The binder covers a patch of helices and connecting loops, with both charged and nonpolar side chains, on a DUF479 domain-containing protein from Thiotrichales. The binder is a 65-residue minibinder. All structures and effects on binding come from computation, not experiment.

Target sequence: MNWLAHLHIASVVDADRTGSLLPDIVNPSNLALFTPAQQHAIKLHQAIDHFTDRHPVVQRSKTYISPPYTRFAGVLVDIFYDYCLSYHWHNYTQQPLDAFIRDIHNELKRQIPELPSSGQNVVQRMIEQQWLNTYSTHEGIQQSLGRIAQRMKRPVELAAAVELLQQHETAFMLDFQEFYPALLRHIREQ

Starting binder: MRYFLDLLDNRNFEEFLFHAEELLNHPAITESGADALRRFRRLYVHGGSPDEEDIEELEEVVRSL

Each trial makes its swaps in the best design so far and is judged against that design.

Evaluate E to S at position 14 with E to D at position 31: better binder, worse binder, or equivalent? A better binder, by prediction. In helix 2, E14 rests on target K153, whereas S14 hydrogen-bonds to that residue's backbone and touches target M152. In helix 3, D31 loses a hydrogen bond to target H50 but keeps the salt bridge to target R54. The small serine may fit closer to the target loop, though either swap could be responsible. Both are carried forward.

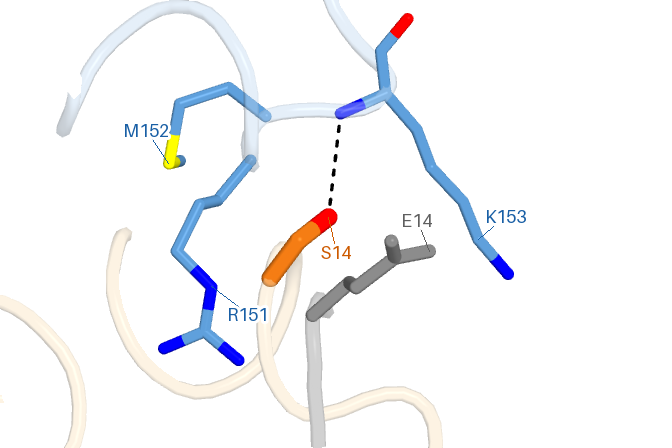
E to S at position 14 near target R151, M152 and K153, with the old side chain gray, the new one orange and target residues blue. These views use one predicted model apiece and draw its polar contacts as dashes; a bond that most other predictions lack is treated as absent in the text.

Does F to Y at position 18, with D to S at position 51, weaken binding? No, it is predicted to strengthen it. Y18 keeps the ring against target R71, F72, M152 and R154, while loop position 51 has no lasting contact before or after. A hydroxyl may suit this partly polar site, but the contacts do not explain the gain. Both swaps are kept.

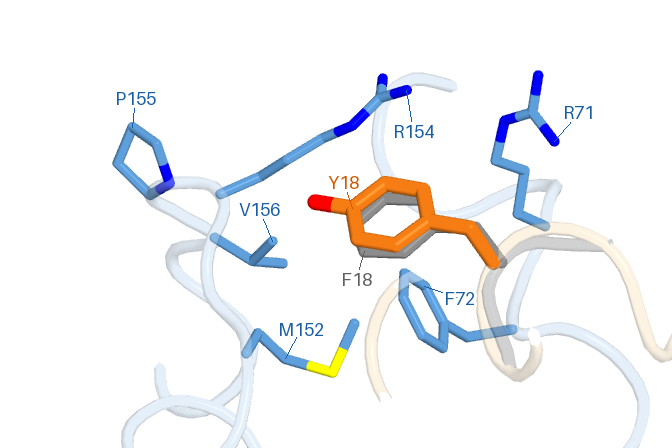
F to Y at position 18, beside target R71, F72, M152 and R154.

Judge Y to N at position 18 with H to L at position 19: does binding drop? Yes, predicted binding drops sharply. N18 only grazes target R71 and F72 and no longer reaches M152 or R154. Position 19 hardly meets the target in either form, so the missing ring is the likelier cause.

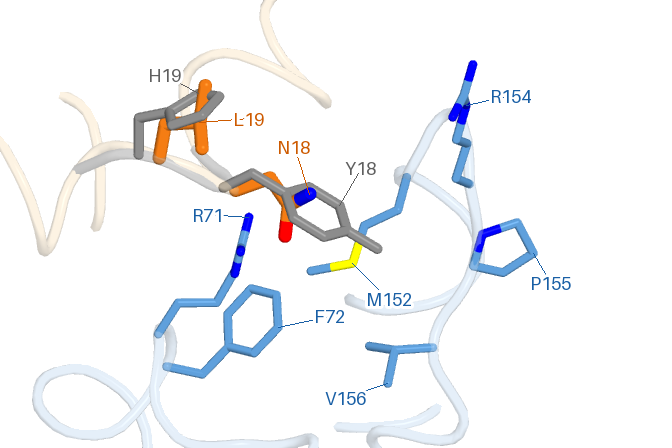
Y to N at position 18 and H to L at position 19, near target R71 and F72.

Hypothetically, would E to I at position 15 with R to Q at position 42 make binding worse or better? Much worse, in the model. I15 cannot keep the salt bridge to target R154. In helix 3, R42 pairs with target D24, D49 and D78, while neutral Q42 just touches D24 and hydrogen-bonds to target N2. Both swaps remove charge pairing, and both may contribute.

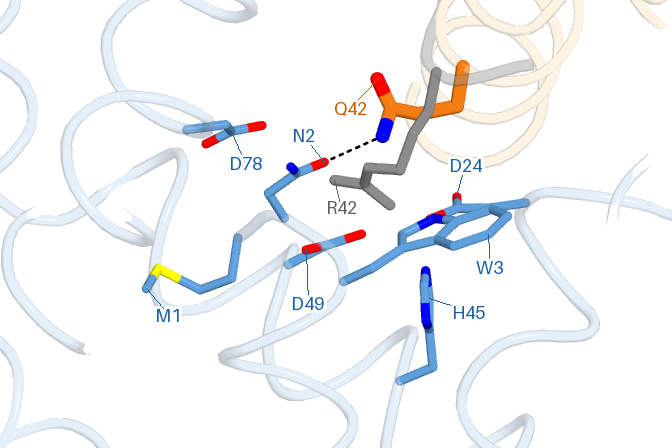
R to Q at position 42, among target D24, D49 and D78.

Would R to G at position 39 with H to F at position 46 help or hurt the interaction? It is expected to hurt. G39 gives up most of the arginine's contact with target P23 and P28, and glycine tends to destabilize helices. F46 still lies against target W3 and W131, but trades a hydrogen bond to target Y135 for a backbone bond to target R125. The effects cannot be separated.

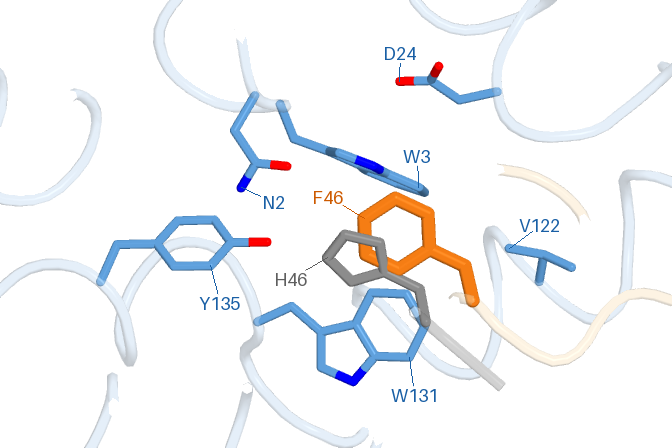
H to F at position 46, near target W3, W131 and Y135.

Evaluate N to M at position 12 with E to Y at position 21: is the binder better, worse, or equivalent? Worse, as computed. Loop position 12 has little contact to lose. Y21 leans on target T70 and R71, but forfeits the glutamate's salt bridge to target K62 and its bond to the backbone of G74. The ring probably does not make up for those polar contacts.

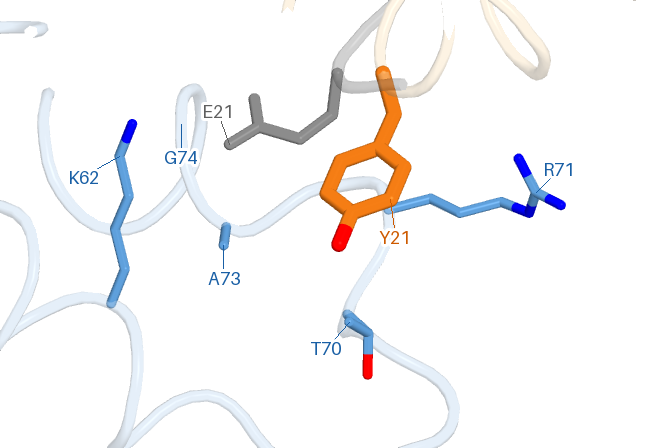
E to Y at position 21, near target K62, T70, R71 and G74.

Does Y to W at position 44, with S to D at position 49, make this a weaker binder? Yes, it is predicted to be weaker. At the end of helix 3, W44 keeps the packing and backbone hydrogen bond with target R151, and D49 adds a salt bridge to that arginine. Binder V45 loses touch with target V75, perhaps displaced by the larger ring, but the contacts give no clear explanation.

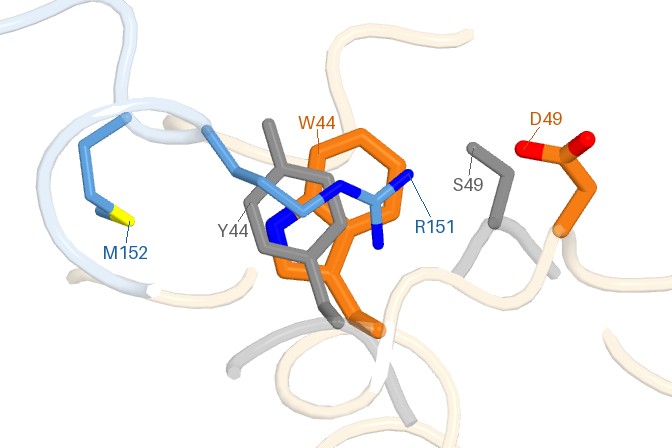
Y to W at position 44 and S to D at position 49, by target R151 and M152.

Judge Y to R at position 18 with R to Y at position 38: does binding fall? Yes, modelled binding falls steeply. R18 loses target F72 and M152 and puts a positive charge beside target R154. Y38, in helix 3, still touches target D53 but cannot form the salt bridge. Each new side chain seems poorly matched to the local charge.

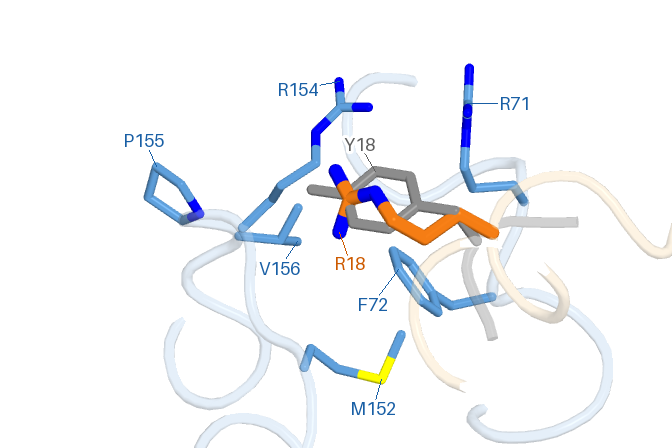
Y to R at position 18, near target F72, M152 and R154.

Hypothetically, would N to H at position 12 with R to H at position 42 leave binding worse or better? Worse, the prediction says. Position 12 only brushes target K153 either way. H42 hydrogen-bonds to target W3 and touches D24, but the salt bridges to target D24, D49 and D78 disappear. Like glutamine, histidine is probably too short and too weakly charged for this acidic cluster.

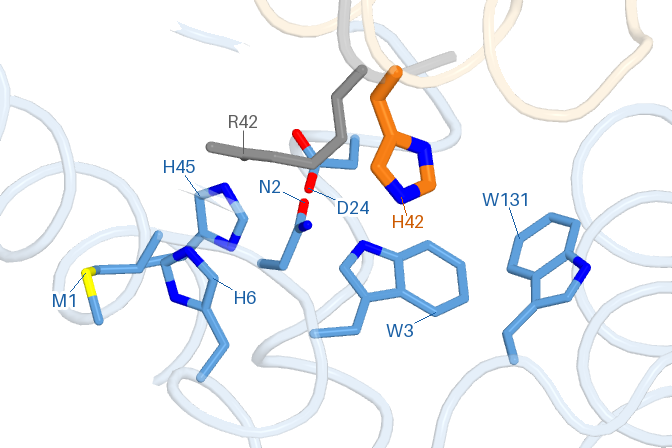
R to H at position 42, near target W3, D24 and H45.

Would L to K at position 43 with D to E at position 54 help or hurt? It is predicted to help. L43, in helix 3, scarcely reaches target D24 and V122, whereas K43 lies against D24 and hydrogen-bonds to the backbone of target V26. In helix 4, E54 rests on target N27 instead of hydrogen-bonding to it. Lysine plausibly suits the acidic surroundings, though its share is not isolated. Both swaps are carried forward.

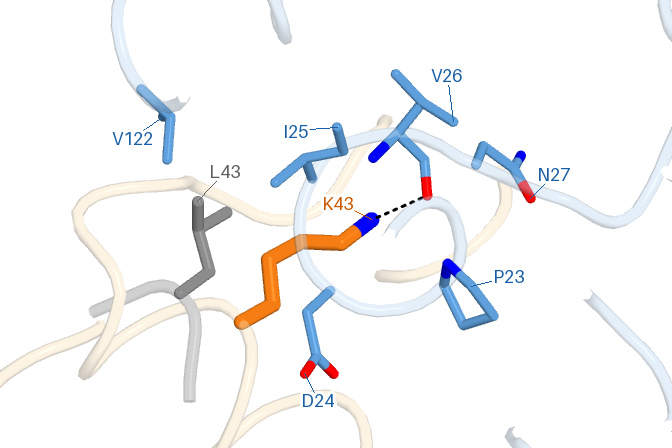
L to K at position 43, beside target D24, V26 and V122.

Evaluate N to D at position 12 with Y to F at position 44: better, worse, or equivalent? About equivalent in predicted binding. D12 gains a salt bridge to target K153. F44 loses the hydroxyl's bond to the backbone of target R151, but stays against that residue and reaches M152. The effects may be small or may cancel, and neither swap is kept.

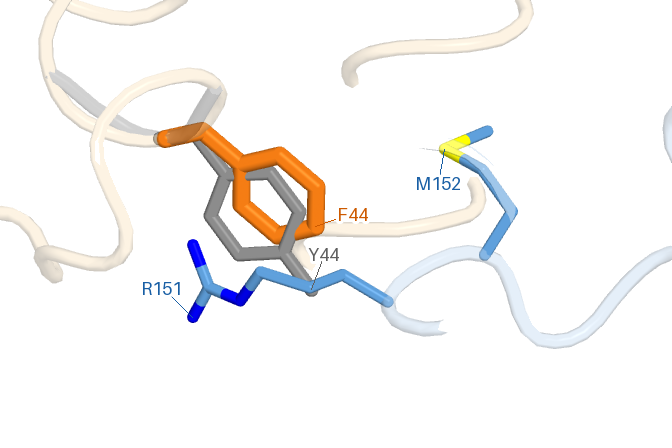
Y to F at position 44, next to target R151 and M152.

Does R to T at position 39, with V to Y at position 45, weaken the binder's hold? Yes, greatly, by prediction. T39 touches target P23, where R39 now has no stable contact. V45 sits against target V75 and I148; Y45 also reaches M152 but loses a backbone bond to target R147. Binder L17 and Y18 both lose M152, suggesting that the large ring crowds a site suited to valine.

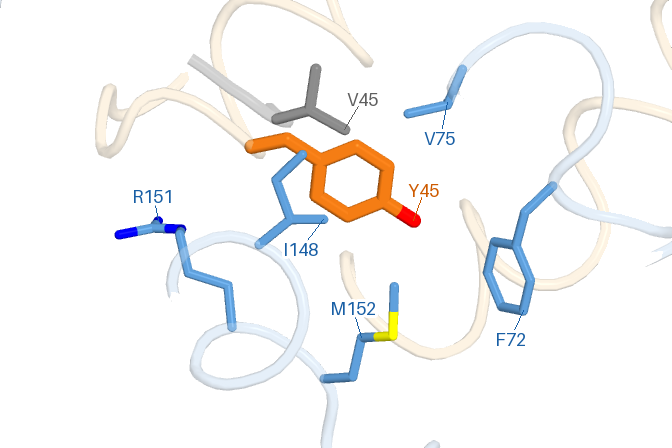
V to Y at position 45, among target V75, I148 and M152.

Judge L to F at position 17 with E to K at position 59: does binding drop? Yes, it drops in the model. In helix 2, L17 rests on target M152, which F17 hardly reaches, and binder Y18 loses that contact too. Position 59 in helix 4 stays off the interface, though its charge reversal could act indirectly. Either swap may be responsible.

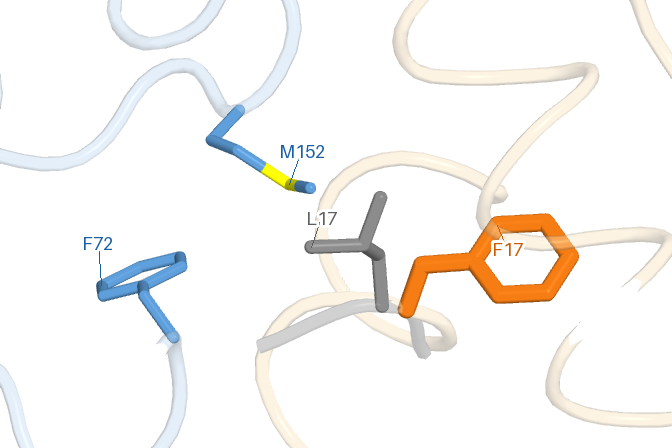
L to F at position 17, near target F72 and M152.

Hypothetically, would R to Q at position 41 with Y to F at position 44 make binding worse or better? Neither, as far as the prediction shows. Q41 touches target V75 as the arginine does, and F44 again lies on target R151 and M152. Neither the charge at 41 nor the hydroxyl at 44 appears essential. The best design so far stands.

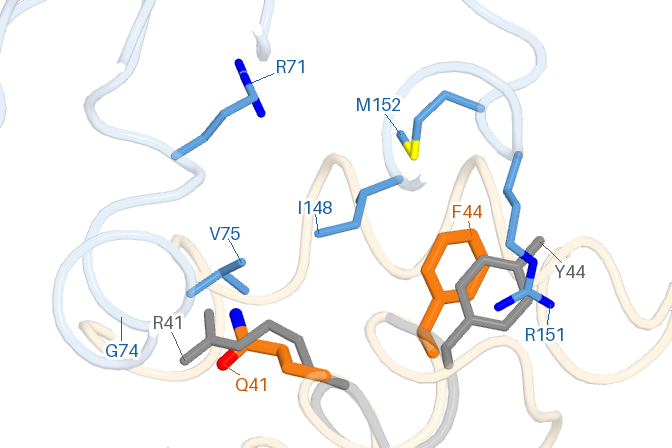
R to Q at position 41 and Y to F at position 44, near target V75, R151 and M152.

Would K to Y at position 43 with E to Q at position 54 help or hurt? It is computed to hurt badly. Y43 touches target V122 instead of D24 and the V26 backbone, and Q54 lets go of target N27. Both swaps loosen the hold on the same stretch of target, which may explain the size of the loss.

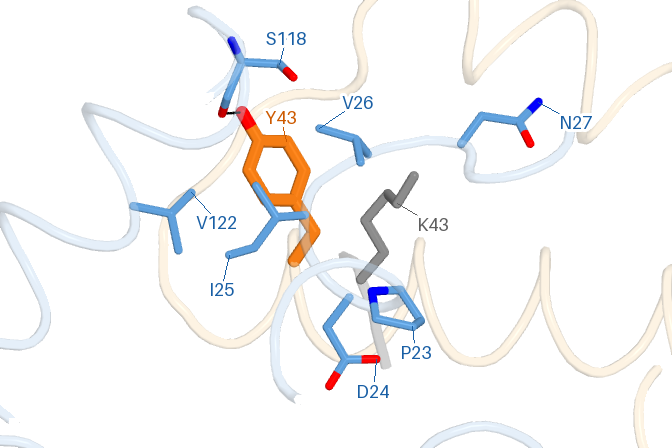
K to Y at position 43, near target D24, V26 and V122.

Evaluate L to F at position 17 with S to A at position 64: better, worse, or equivalent? Roughly equivalent, by prediction. Here F17 extends beyond target M152 to F72, V75 and I148, while position 64 remains clear of the target. The extra packing brings no evident gain, so neither swap is kept. Phenylalanine can apparently fit, so the ring alone may not explain the loss when it is paired with K59.

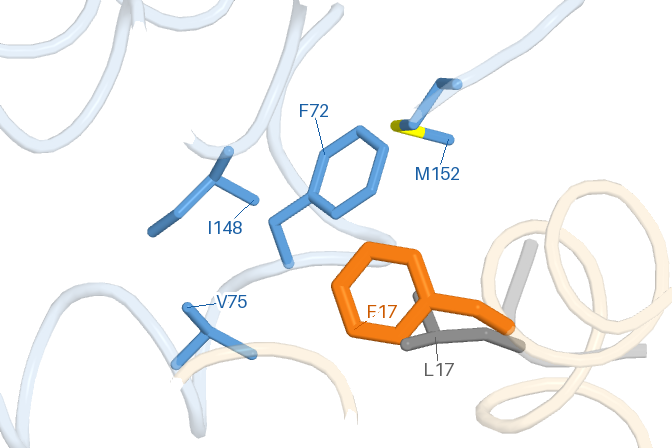
L to F at position 17, among target F72, V75, I148 and M152.

Does Y to I at position 44, with E to D at position 53, make a weaker binder? Yes, weaker in the model. I44 loses the hydrogen bonds and most of the packing with target R151, and binder G48 loses its bond there too. In helix 4, the shorter D53 no longer hydrogen-bonds to target N27. A flat ring probably suits the arginine better than a branched chain, though both swaps cost contacts.

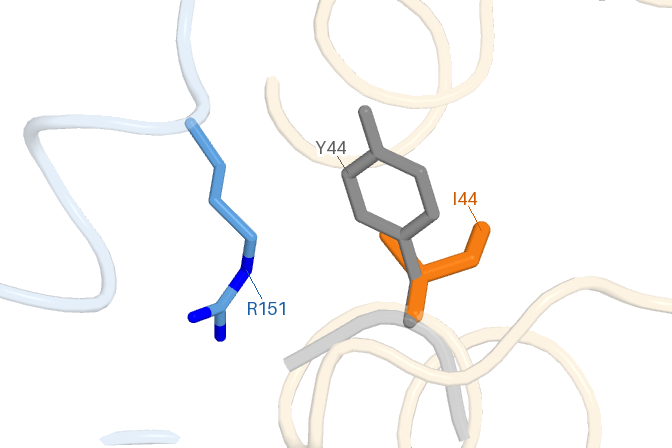
Y to I at position 44, beside target R151.

Judge K to Y at position 43 with S to T at position 49: does binding decline? Yes, predicted binding declines. Y43 now lies along target D24, I25 and V26, yet again lacks the hydrogen bond to the V26 backbone. T49 loses only a faint contact with target R151. Both variants with Y43 fare worse, which points to a preference for lysine.

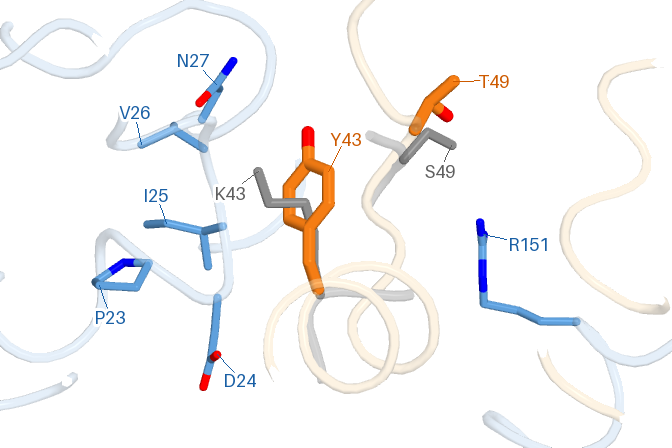
K to Y at position 43 and S to T at position 49, near target D24, I25, V26 and R151.

The best design overall comes from trial 10 and carries S14, Y18, D31, K43, S51 and E54. It is predicted to bind far better than the start, with a confidently modelled interface.

Final binder: MRYFLDLLDNRNFSEFLYHAEELLNHPAITDSGADALRRFRRKYVHGGSPSEEEIEELEEVVRSL

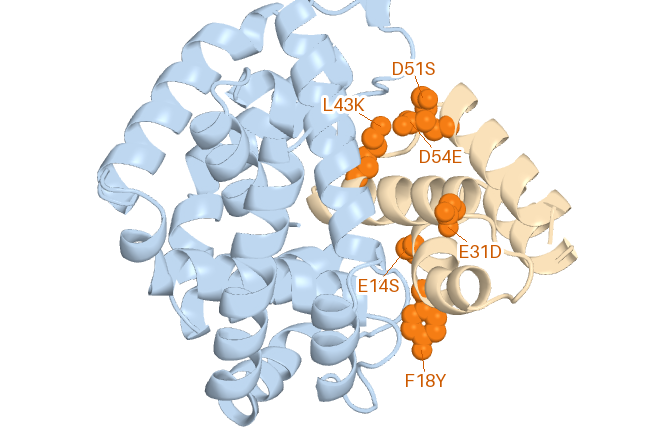
The final complex, with the target pale blue, the binder pale orange and side chains that differ from the start as orange spheres.

The predictions favor matching the target's charges, though every swap is tested in a pair and single-position preferences are inferences. The target's acidic patch favors arginine at binder position 42, which pairs with target D49, D53 and D78 in the final design, and lysine at 43, beside target D24 and V26. Acidic binder residues at 15, 22 and 31 meet target R154, R71 and R54, respectively.

Packing favors an aromatic ring at binder position 18 against target R71, F72 and M152, tyrosine or phenylalanine at 44 against target R151, and a compact valine at 45 against target V75 and I148. The best design also has a small serine at 14, histidine at 46 against target W3 and W131, and glutamates at 53 and 54 by target N27.

The predictions argue against removing the ring at 18 or the positive charge at 42 or 43, and against adding bulk at 44 or 45. An added salt bridge or broader packing does not by itself ensure better predicted binding.